# Reshaping a nanobody interface against histone H1

The starting design is a 125-residue nanobody that sits against a helical surface of its target, histone H1.

Target sequence: MSNPVTEKWTEIKTLIESIDLDIHKNAAGNASAGIRARKGLRLLKAQAAELVKITVELDKQKKLSR

Starting nanobody: EVQLVESGGGLVQPGGSLRLSCAASGFTFSTNDMYWVRQAPGKGLEWVSEIEFDGSTTKYPQSVRGRFTISRDNAKNTLYLQMNSLRPEDTAVYYCAKPKHPSIHPIKNLDELVRGQGTLVTVSS

Modelled complex:
């Protein structure tokens, strides 16, 4: 029974850790890590947008419960 | 709960076309890579196509490249497979699929996918 905001945030942090690893491998010359890192960055953008929606929905629920 | 519901299968003659659809619910469709896989009678599961979560990249094995086109509509939570120039060897149950655990790493095997119930495509004269 976790909060959907913090649950999504944890998911994003895990994704960032994966991107970080592949960024460093790419900088050291691994081209396939670069492909994964770029996909990860596109996904991070999409997941951040989703978290924005989740936080807005939470705010609506708090306002309605007053 | 995750639901993947395929439709559009049927009987067609060689050289014919079909368009498969998959209605998705119970997960955020627009952040999931999506797949078509198929299983011919008496055979194992075979990868047919992949489309990345944002539609930016599509991939096909050589056996279907140039004949099949995967697409998605993230506003409608729907995945599509346009199948042209069908051959008898395309006869199979076709499944819409998503990763069990989404990741930036490619799936290594088809056991990593959650599949729908499938739609039967029969190509026969």
């Amino acid at each position: 029974m976790s909060n959907p905001v913090t649950e999504k945030w944890t998911e994003i942090k895990t994704l960032i850790e994966s991107i970080d690893l592949d960024i460093h491998k790419n900088a050291a010359g691994n081209a396939s890590a670069g492909i994964r890192a770029r996909k990860g960055l596109r996904l991070l953008k999409a997941q951040a947008a989703e978290l924005v929606k989740i936080t807005v929905e939470l705010d609506k629920q708090k306002k309605l419960s007053r | 709960e995750v639901q993947l519901v395929e439709s559009g299968g049927g009987l067609v003659q060689p050289g014919g076309s079909l368009r498969l659809s998959c209605a998705a619910s119970g997960f955020t469709f627009s952040t999931n890579d999506m797949y078509w896989v198929r299983q011919a009678p008496g055979k194992g599961l075979e990868w047919v196509s992949e489309i990345e979560f944002d539609g930016s990249t599509t991939k096909y094995p050589q056996s279907v490249r140039g004949r099949f086109t995967i697409s998605r509509d993230n506003a409608k939570n729907t995945l599509y497979l346009q199948m042209n120039s069908l051959r008898p060897e395309d006869t199979a149950v076709y499944y819409c699929a998503k990763p069990k655990h989404p990741s930036i790493h490619p799936i290594k095997n088809l056991d990593e996918l959650v599949r729908g119930q499938g739609t039967l495509v029969t190509v026969s004269s």

All structures here are predictions, and every verdict on binding is computed from their interfaces rather than measured. Residues are numbered sequentially along each chain, without an antibody numbering scheme.

All three binding loops take part. In CDR1, Thr28 rests on target Glu50, Thr31 lies against target Leu43, Ala46 and Gln47, and Asp33 forms a salt bridge with target Lys39. In CDR2, Glu52, Phe53, Asp54 and Ser56 gather around target Arg42. In CDR3, Ile104 touches target Ser18 and Arg36, and His105 also meets that arginine.

Each mutant is made from and compared with the template, the best design so far.

## S103Y

Binder Ser103 only grazes target Lys39. With tyrosine here, predicted affinity is lower, and the swap is dropped.

The ring lies against target Leu15, Ser18, Ile19 and Gly40, hydrogen bonding to Asp22 and the Arg36 backbone. Binder Ile104 loses its contact with Arg36, but the contacts do not clearly explain the decline.

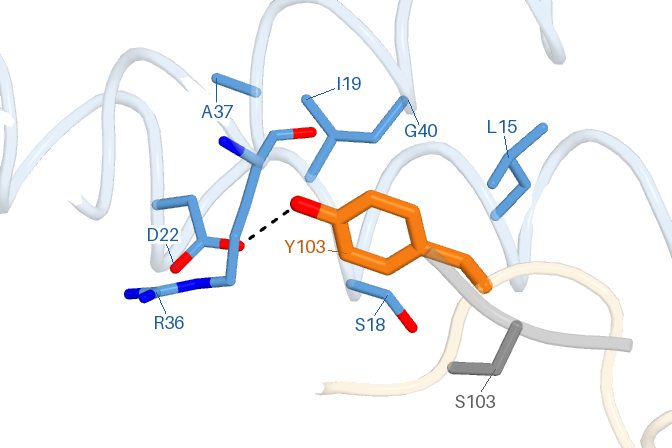
S103Y near target Leu15, Ile19 and Asp22, with the old side chain gray, the new one orange and target residues blue. These views use one predicted model apiece and draw its polar contacts as dashes; a bond that most other predictions lack is treated as absent in the text.

## I104Y

Binder Ile104 touches target Ser18 and Arg36. Tyrosine is predicted to boost binding, and this mutant becomes the template.

Tyr104 keeps both contacts and adds target Leu15, Ile19, Lys39 and Gly40. It hydrogen bonds to Asp22 and the backbone of Ser18 and Ile19, while its own backbone bonds to Lys39. Binder His105 loses Arg36. The ring probably fills a groove between helices, with its hydroxyl anchored at the polar edge.

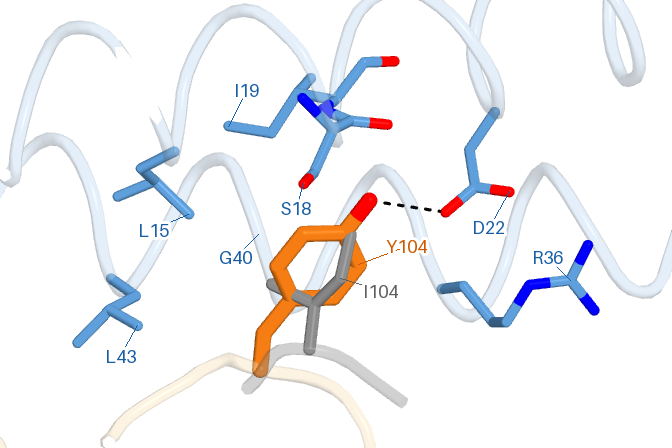
I104Y among target Leu15, Ser18, Ile19, Asp22 and Arg36.

## D33E, F53L and S56Y

Binder Asp33 pairs with target Lys39, Phe53 covers target Lys39, Arg42 and Leu43, and Ser56 hydrogen bonds to that arginine. Swapping all three leaves predicted affinity much lower.

Glu33 keeps the salt bridge, but Leu53 reaches only Leu43 and Tyr56 finds no lasting partner. Binder Glu52 and Asp54 both lose their bridges to Arg42, which may outweigh contacts gained elsewhere. No single swap can be blamed.

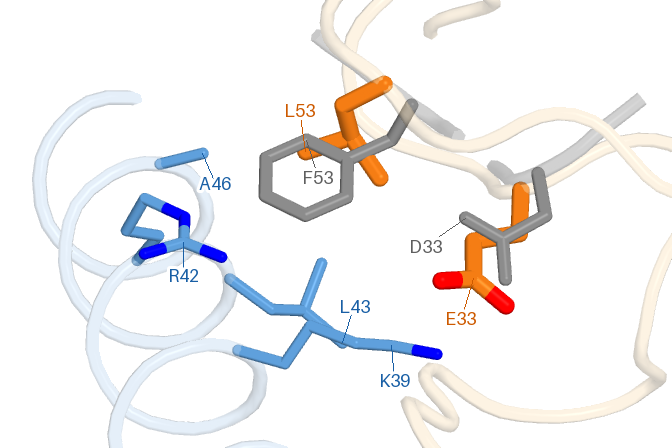
F53L and D33E beside target Lys39, Arg42, Leu43 and Ala46.

## D33N, S103L and Y104I

In the template, Asp33 bridges to target Lys39, Ser103 brushes target Leu43, and Tyr104 occupies the groove. Together the swaps are predicted to diminish binding sharply.

The nanobody cannot be placed reliably, so there are no new contacts to read. Losing both a charge and the ring is a plausible cause.

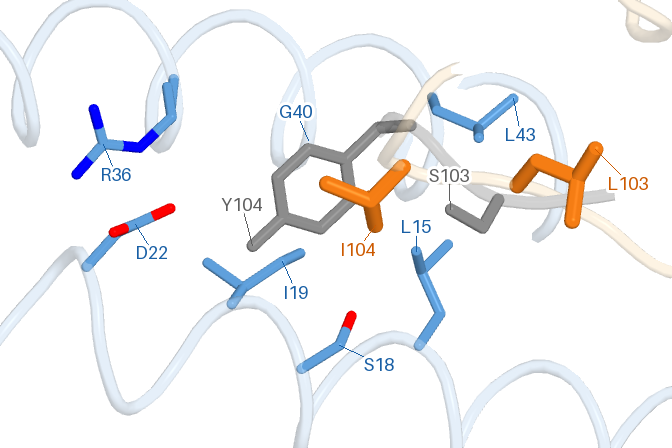
Y104I and S103L with target Leu15, Asp22, Arg36 and Leu43.

## E52D, F53Y and Y104Q

Binder Glu52 bridges to target Lys39 and Arg42, Phe53 lies over both, and Tyr104 reaches target Asp22. Predicted affinity is far lower for this mutant.

No dependable binding arrangement emerges. The shorter acid, the added hydroxyl and the missing ring could each contribute.

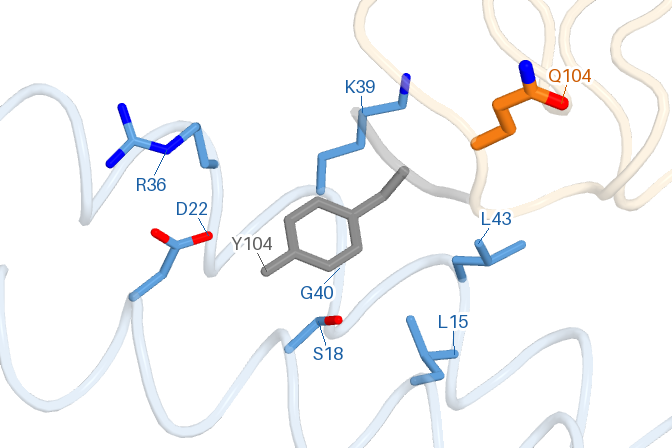
Y104Q laid onto the template's pose, near target Leu15, Asp22 and Lys39.

## F53S

Binder Phe53 rests against target Lys39, Arg42 and Leu43. Serine alone is predicted to diminish binding greatly.

The mutant's position on the target is uncertain. Lysine and arginine have hydrocarbon stems beneath their charged tips, and a phenyl ring probably buries these, along with the leucine, as serine cannot.

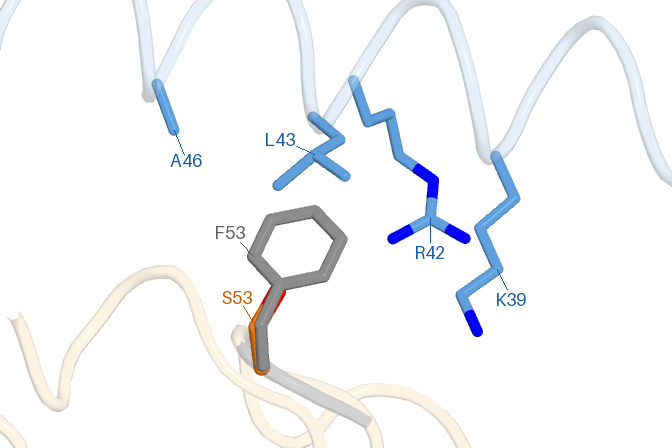
F53S laid onto the template's pose, beside target Lys39, Arg42 and Leu43.

## D33Q

Binder Asp33 forms a salt bridge with target Lys39. With neutral glutamine, predicted affinity is much lower.

Gln33 makes no persistent contact. Binder Phe53 also loses Lys39, and binder Asp54 and Ser56 lose their bonds to target Arg42, although hydrogen bonds appear elsewhere. The aspartate seems to hold the neighbouring loop's contacts in register.

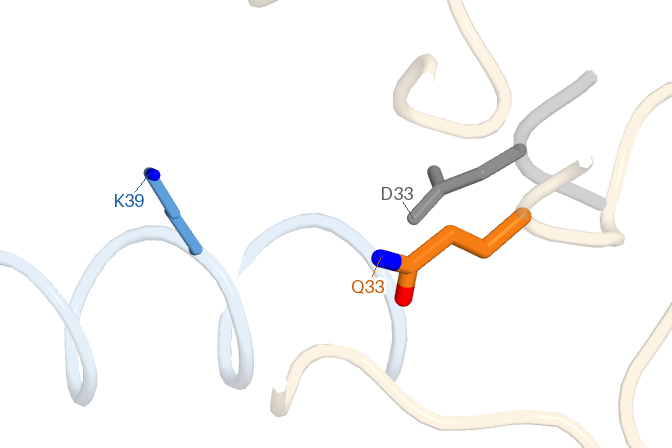
D33Q next to target Lys39.

## Y104E

Binder Tyr104 lies between target Leu15, Ile19 and Gly40 and bonds to Asp22. Glutamate is predicted to diminish binding.

The nanobody settles differently, with Glu104 disengaged. An acid is probably a poor match for a partly nonpolar groove that already holds a negative charge.

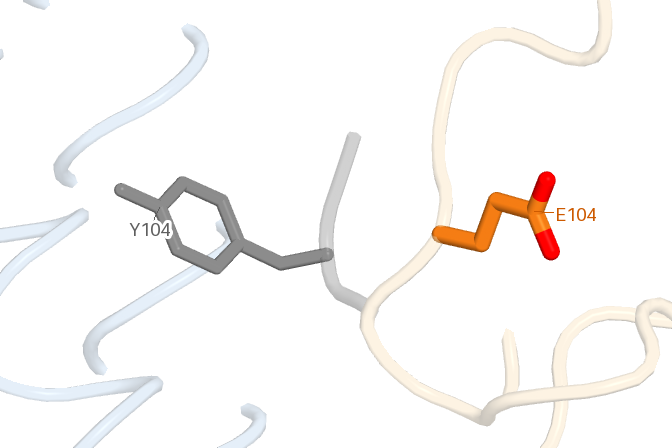
Y104E, with the old binder laid onto the new pose and no target residue near enough to draw.

## S56H

Binder Ser56 hydrogen bonds to target Arg42. Predicted affinity is higher with histidine, which joins Tyr104 in the template.

His56 lies against Arg42 instead of bonding to it. Its flat ring may cover the arginine more usefully than a small hydroxyl, whose hydrogen bond must compete with water.

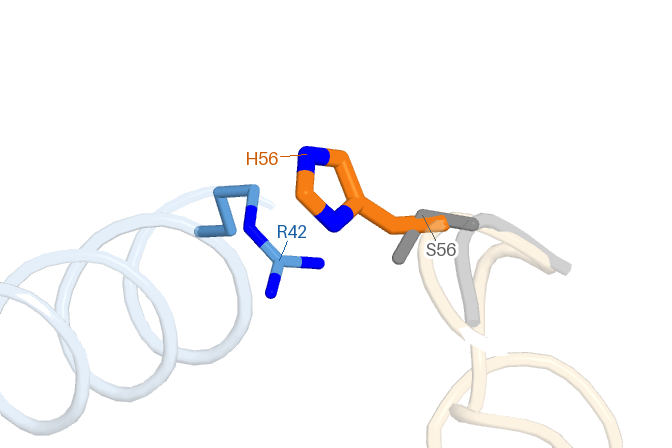
S56H next to target Arg42.

## E52Y, H56S and Y104K

Binder Glu52 pairs with target Lys39 and Arg42, His56 leans on that arginine, and Tyr104 fills the groove. This combination has far lower predicted affinity.

Tyr52 touches Lys39 but cannot form salt bridges, Ser56 recovers its hydrogen bond, and Lys104 has no stable hold. Losses in both loops probably add up.

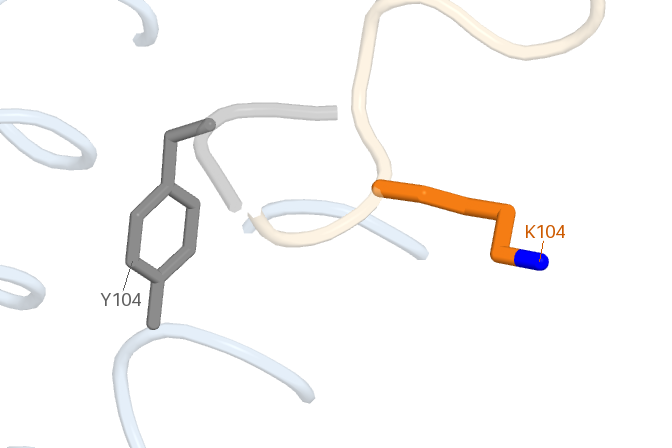
Y104K, with the old binder laid onto the new pose and no target residue within drawing range.

## T31Q

In the current template, Thr31 touches target Ala46 and Gln47. Glutamine is predicted to diminish binding.

Gln31 meets target Leu43 instead, while binder Thr28 loses target Glu50 and binder Phe53 loses Ala46. The longer side chain may nudge its neighbours off the helix.

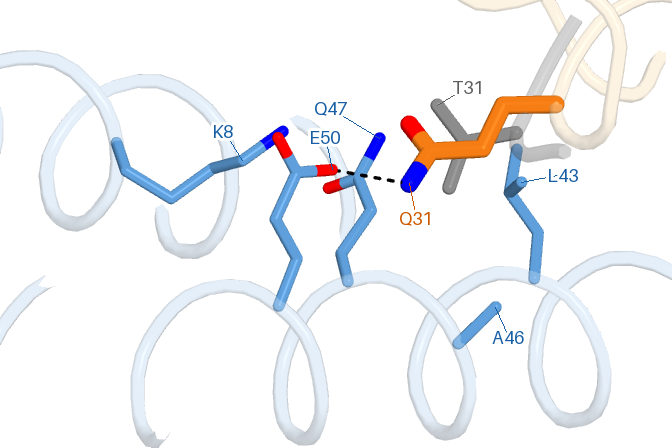
T31Q near target Leu43, Ala46, Gln47 and Glu50.

## T31V

Binder Thr31, against target Ala46 and Gln47, now becomes valine. Predicted affinity is essentially unchanged, and the template keeps threonine.

Val31 makes the same contacts. Valine has a methyl in place of threonine's hydroxyl, so the compact branched shape appears to matter more than polarity.

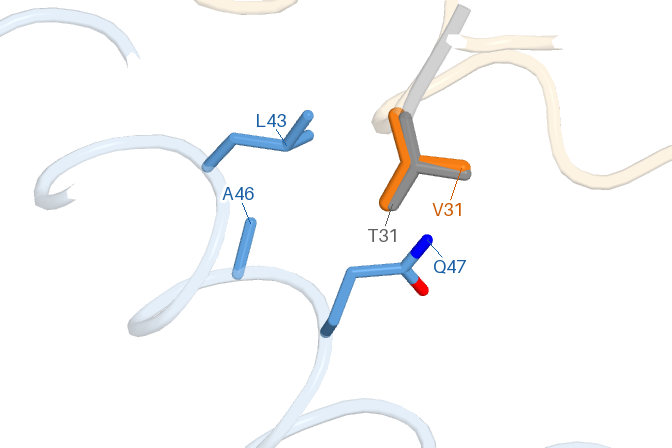
T31V against target Leu43, Ala46 and Gln47.

## T31D

Aspartate next replaces binder Thr31 beside target Ala46 and Gln47. The result is lower predicted affinity.

Asp31 leaves those partners for a salt bridge with target Lys8, close to target Glu11. Repulsion from that acid and the lost packing probably cost more than the bridge returns.

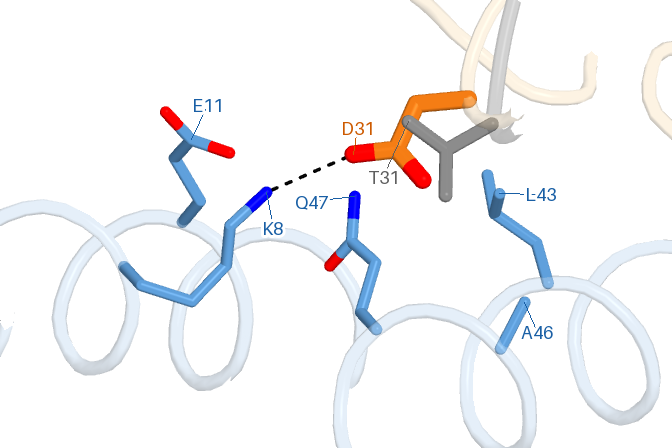
T31D with target Lys8, Glu11, Ala46 and Gln47.

## E52S

Binder Glu52 lies along target Lys39 and bridges to both it and Arg42. Shortening it to serine is predicted to diminish binding.

Ser52 scarcely reaches Lys39. Binder Tyr104 picks up a hydrogen bond to the backbone of target Ile19 that the current template lacks, but this apparently cannot replace the charge pairing.

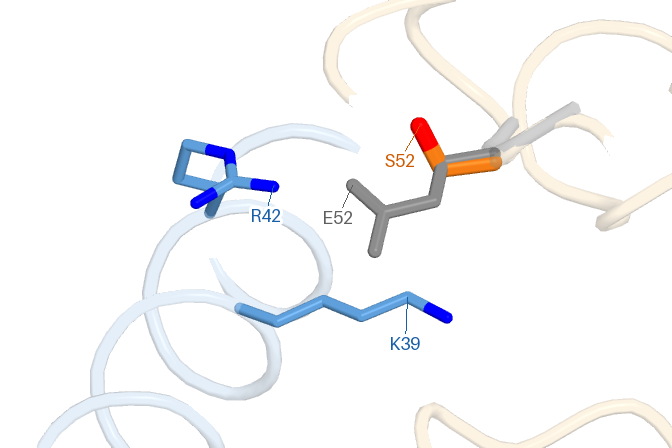
E52S beside target Lys39 and Arg42.

## T28Y, T31V and S103G

Binder Thr28 touches target Glu50, Thr31 meets target Ala46 and Gln47, and Ser103 skims target Leu43. Predicted affinity is higher, and all three swaps enter the template.

Tyr28 reaches target Lys8 and Ile54, Val31 adds Leu43, and Gly103 remains at the margin. Binder Pro102 now touches target Glu11, and binder His105 hydrogen bonds to target Asp22. The new ring may extend the interface while glycine lets CDR3 settle. T31V alone is neutral, so the gain probably needs at least one of the other swaps.

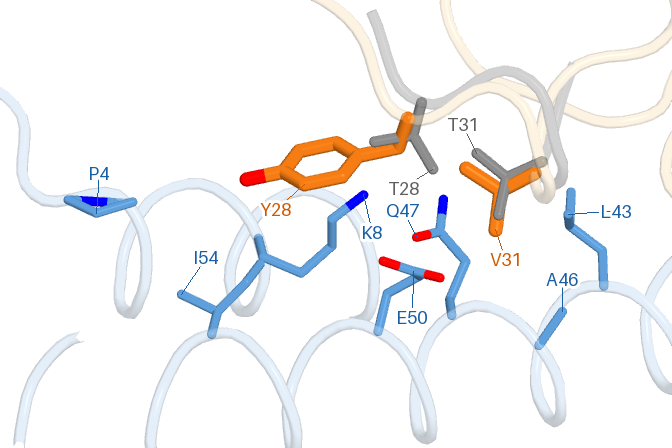
T31V and T28Y near target Lys8, Leu43, Gln47 and Ile54.

## G103S, Y104I and H105F

Binder Gly103 sits just beside target Leu43, Tyr104 fills the groove, and His105 touches target Arg36 and bonds to Asp22. These swaps are predicted to diminish binding severely.

Ser103 and Ile104 make only glancing contacts, Phe105 keeps just Arg36, and binder Pro102 leaves target Glu11. With the groove loosely filled and the bonds to Asp22 gone, CDR3 probably loses its grip.

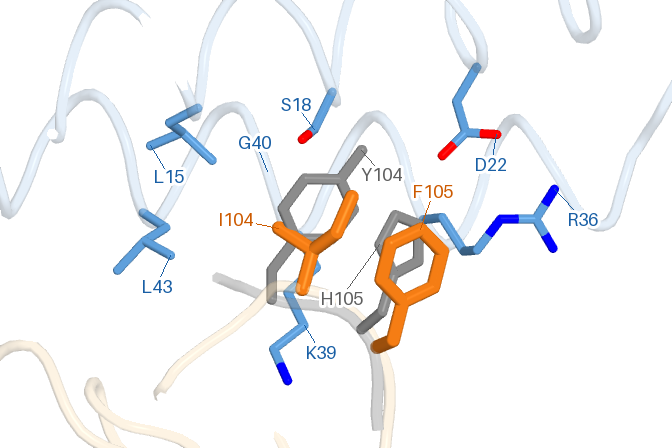
Y104I and H105F near target Leu15, Asp22 and Arg36.

## Y104R

Binder Tyr104 spans the groove from target Leu15 to Asp22. With arginine, predicted affinity is lower.

Arg104 forms a salt bridge with Asp22 and hydrogen bonds to target Ser18, but loses Leu15 and approaches the positive target Arg36. Binder Pro102 and His105 lose their links to target Glu11 and Asp22, respectively. Repulsion and poorer packing likely outweigh the new bridge.

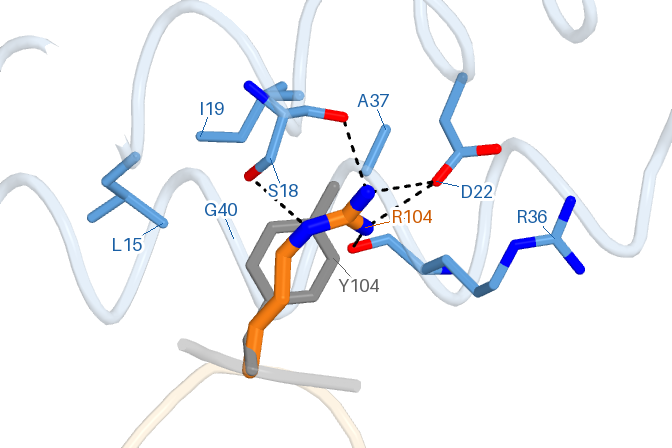
Y104R among target Ser18, Ile19, Asp22 and Arg36.

## E52R

Binder Glu52 rests on target Lys39 and forms salt bridges with it and target Arg42. Arginine in its place leaves predicted affinity far lower, so the template keeps glutamate.

The mutant has no trustworthy placement from which to read contacts. A positive side chain facing two positive target residues probably turns attraction into repulsion, which would explain why this swap costs more than serine does.

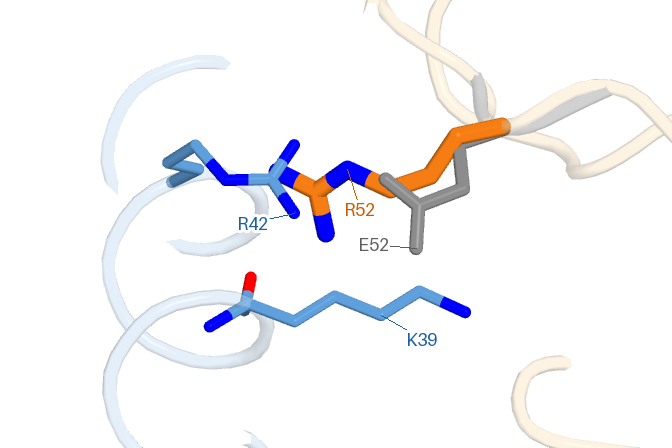
E52R laid onto the template's pose, beside target Lys39 and Arg42.

## Y104F

Binder Tyr104 hydrogen bonds to target Asp22 and the Ser18 backbone, and phenylalanine removes only its hydroxyl. This swap is predicted to diminish binding, so tyrosine stays.

Phe104 preserves the packing and the backbone bond to target Lys39, but the bonds to Asp22 and Ser18 disappear. This suggests that the hydroxyl contributes in its own right.

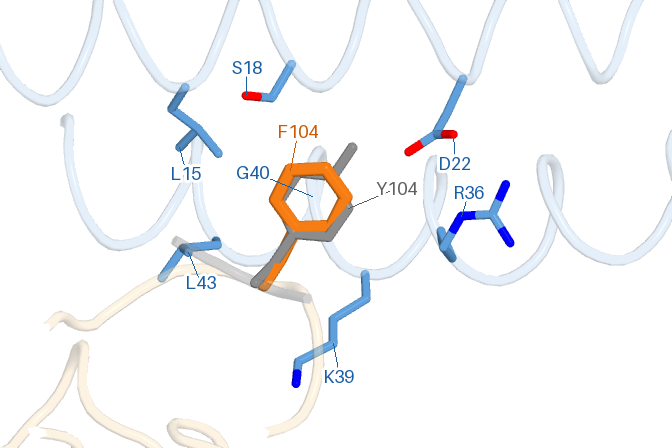
Y104F among target Leu15, Ser18, Asp22 and Lys39.

## The final design and what the target wants

The best design carries T28Y, T31V, S56H, S103G and I104Y. Its predicted affinity is far higher than the starting design's, and its interface is modelled with confidence.

Final sequence: EVQLVESGGGLVQPGGSLRLSCAASGFYFSVNDMYWVRQAPGKGLEWVSEIEFDGHTTKYPQSVRGRFTISRDNAKNTLYLQMNSLRPEDTAVYYCAKPKHPGYHPIKNLDELVRGQGTLVTVSS

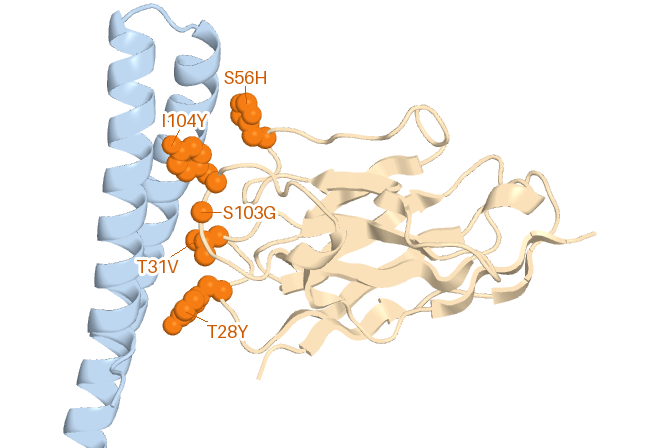
The final complex, with the target pale blue, the binder pale orange and side chains that differ from the start as orange spheres.

The predictions favor tyrosine at binder position 104, with its ring among target Leu15, Ile19 and Gly40 and its hydroxyl at Asp22. Isoleucine, phenylalanine, glutamate and arginine all fare worse there.

Around target Lys39 and Arg42, they favor acids combined with rings: binder Asp33 and Glu52 for charge pairing, and Phe53 and His56 for cover. Binder Asp54 also bridges to Arg42, though it is never varied. Neutralizing position 52 is disfavored, and reversing its charge, putting glutamine at 33 or shrinking 53 to serine is strongly so.

At the edges, the predictions favor compact threonine or valine at binder position 31 over glutamine or aspartate. Tyr28 and Gly103 are supported only as part of a combination, while tyrosine at 103 is disfavored in the starting design despite its added contacts.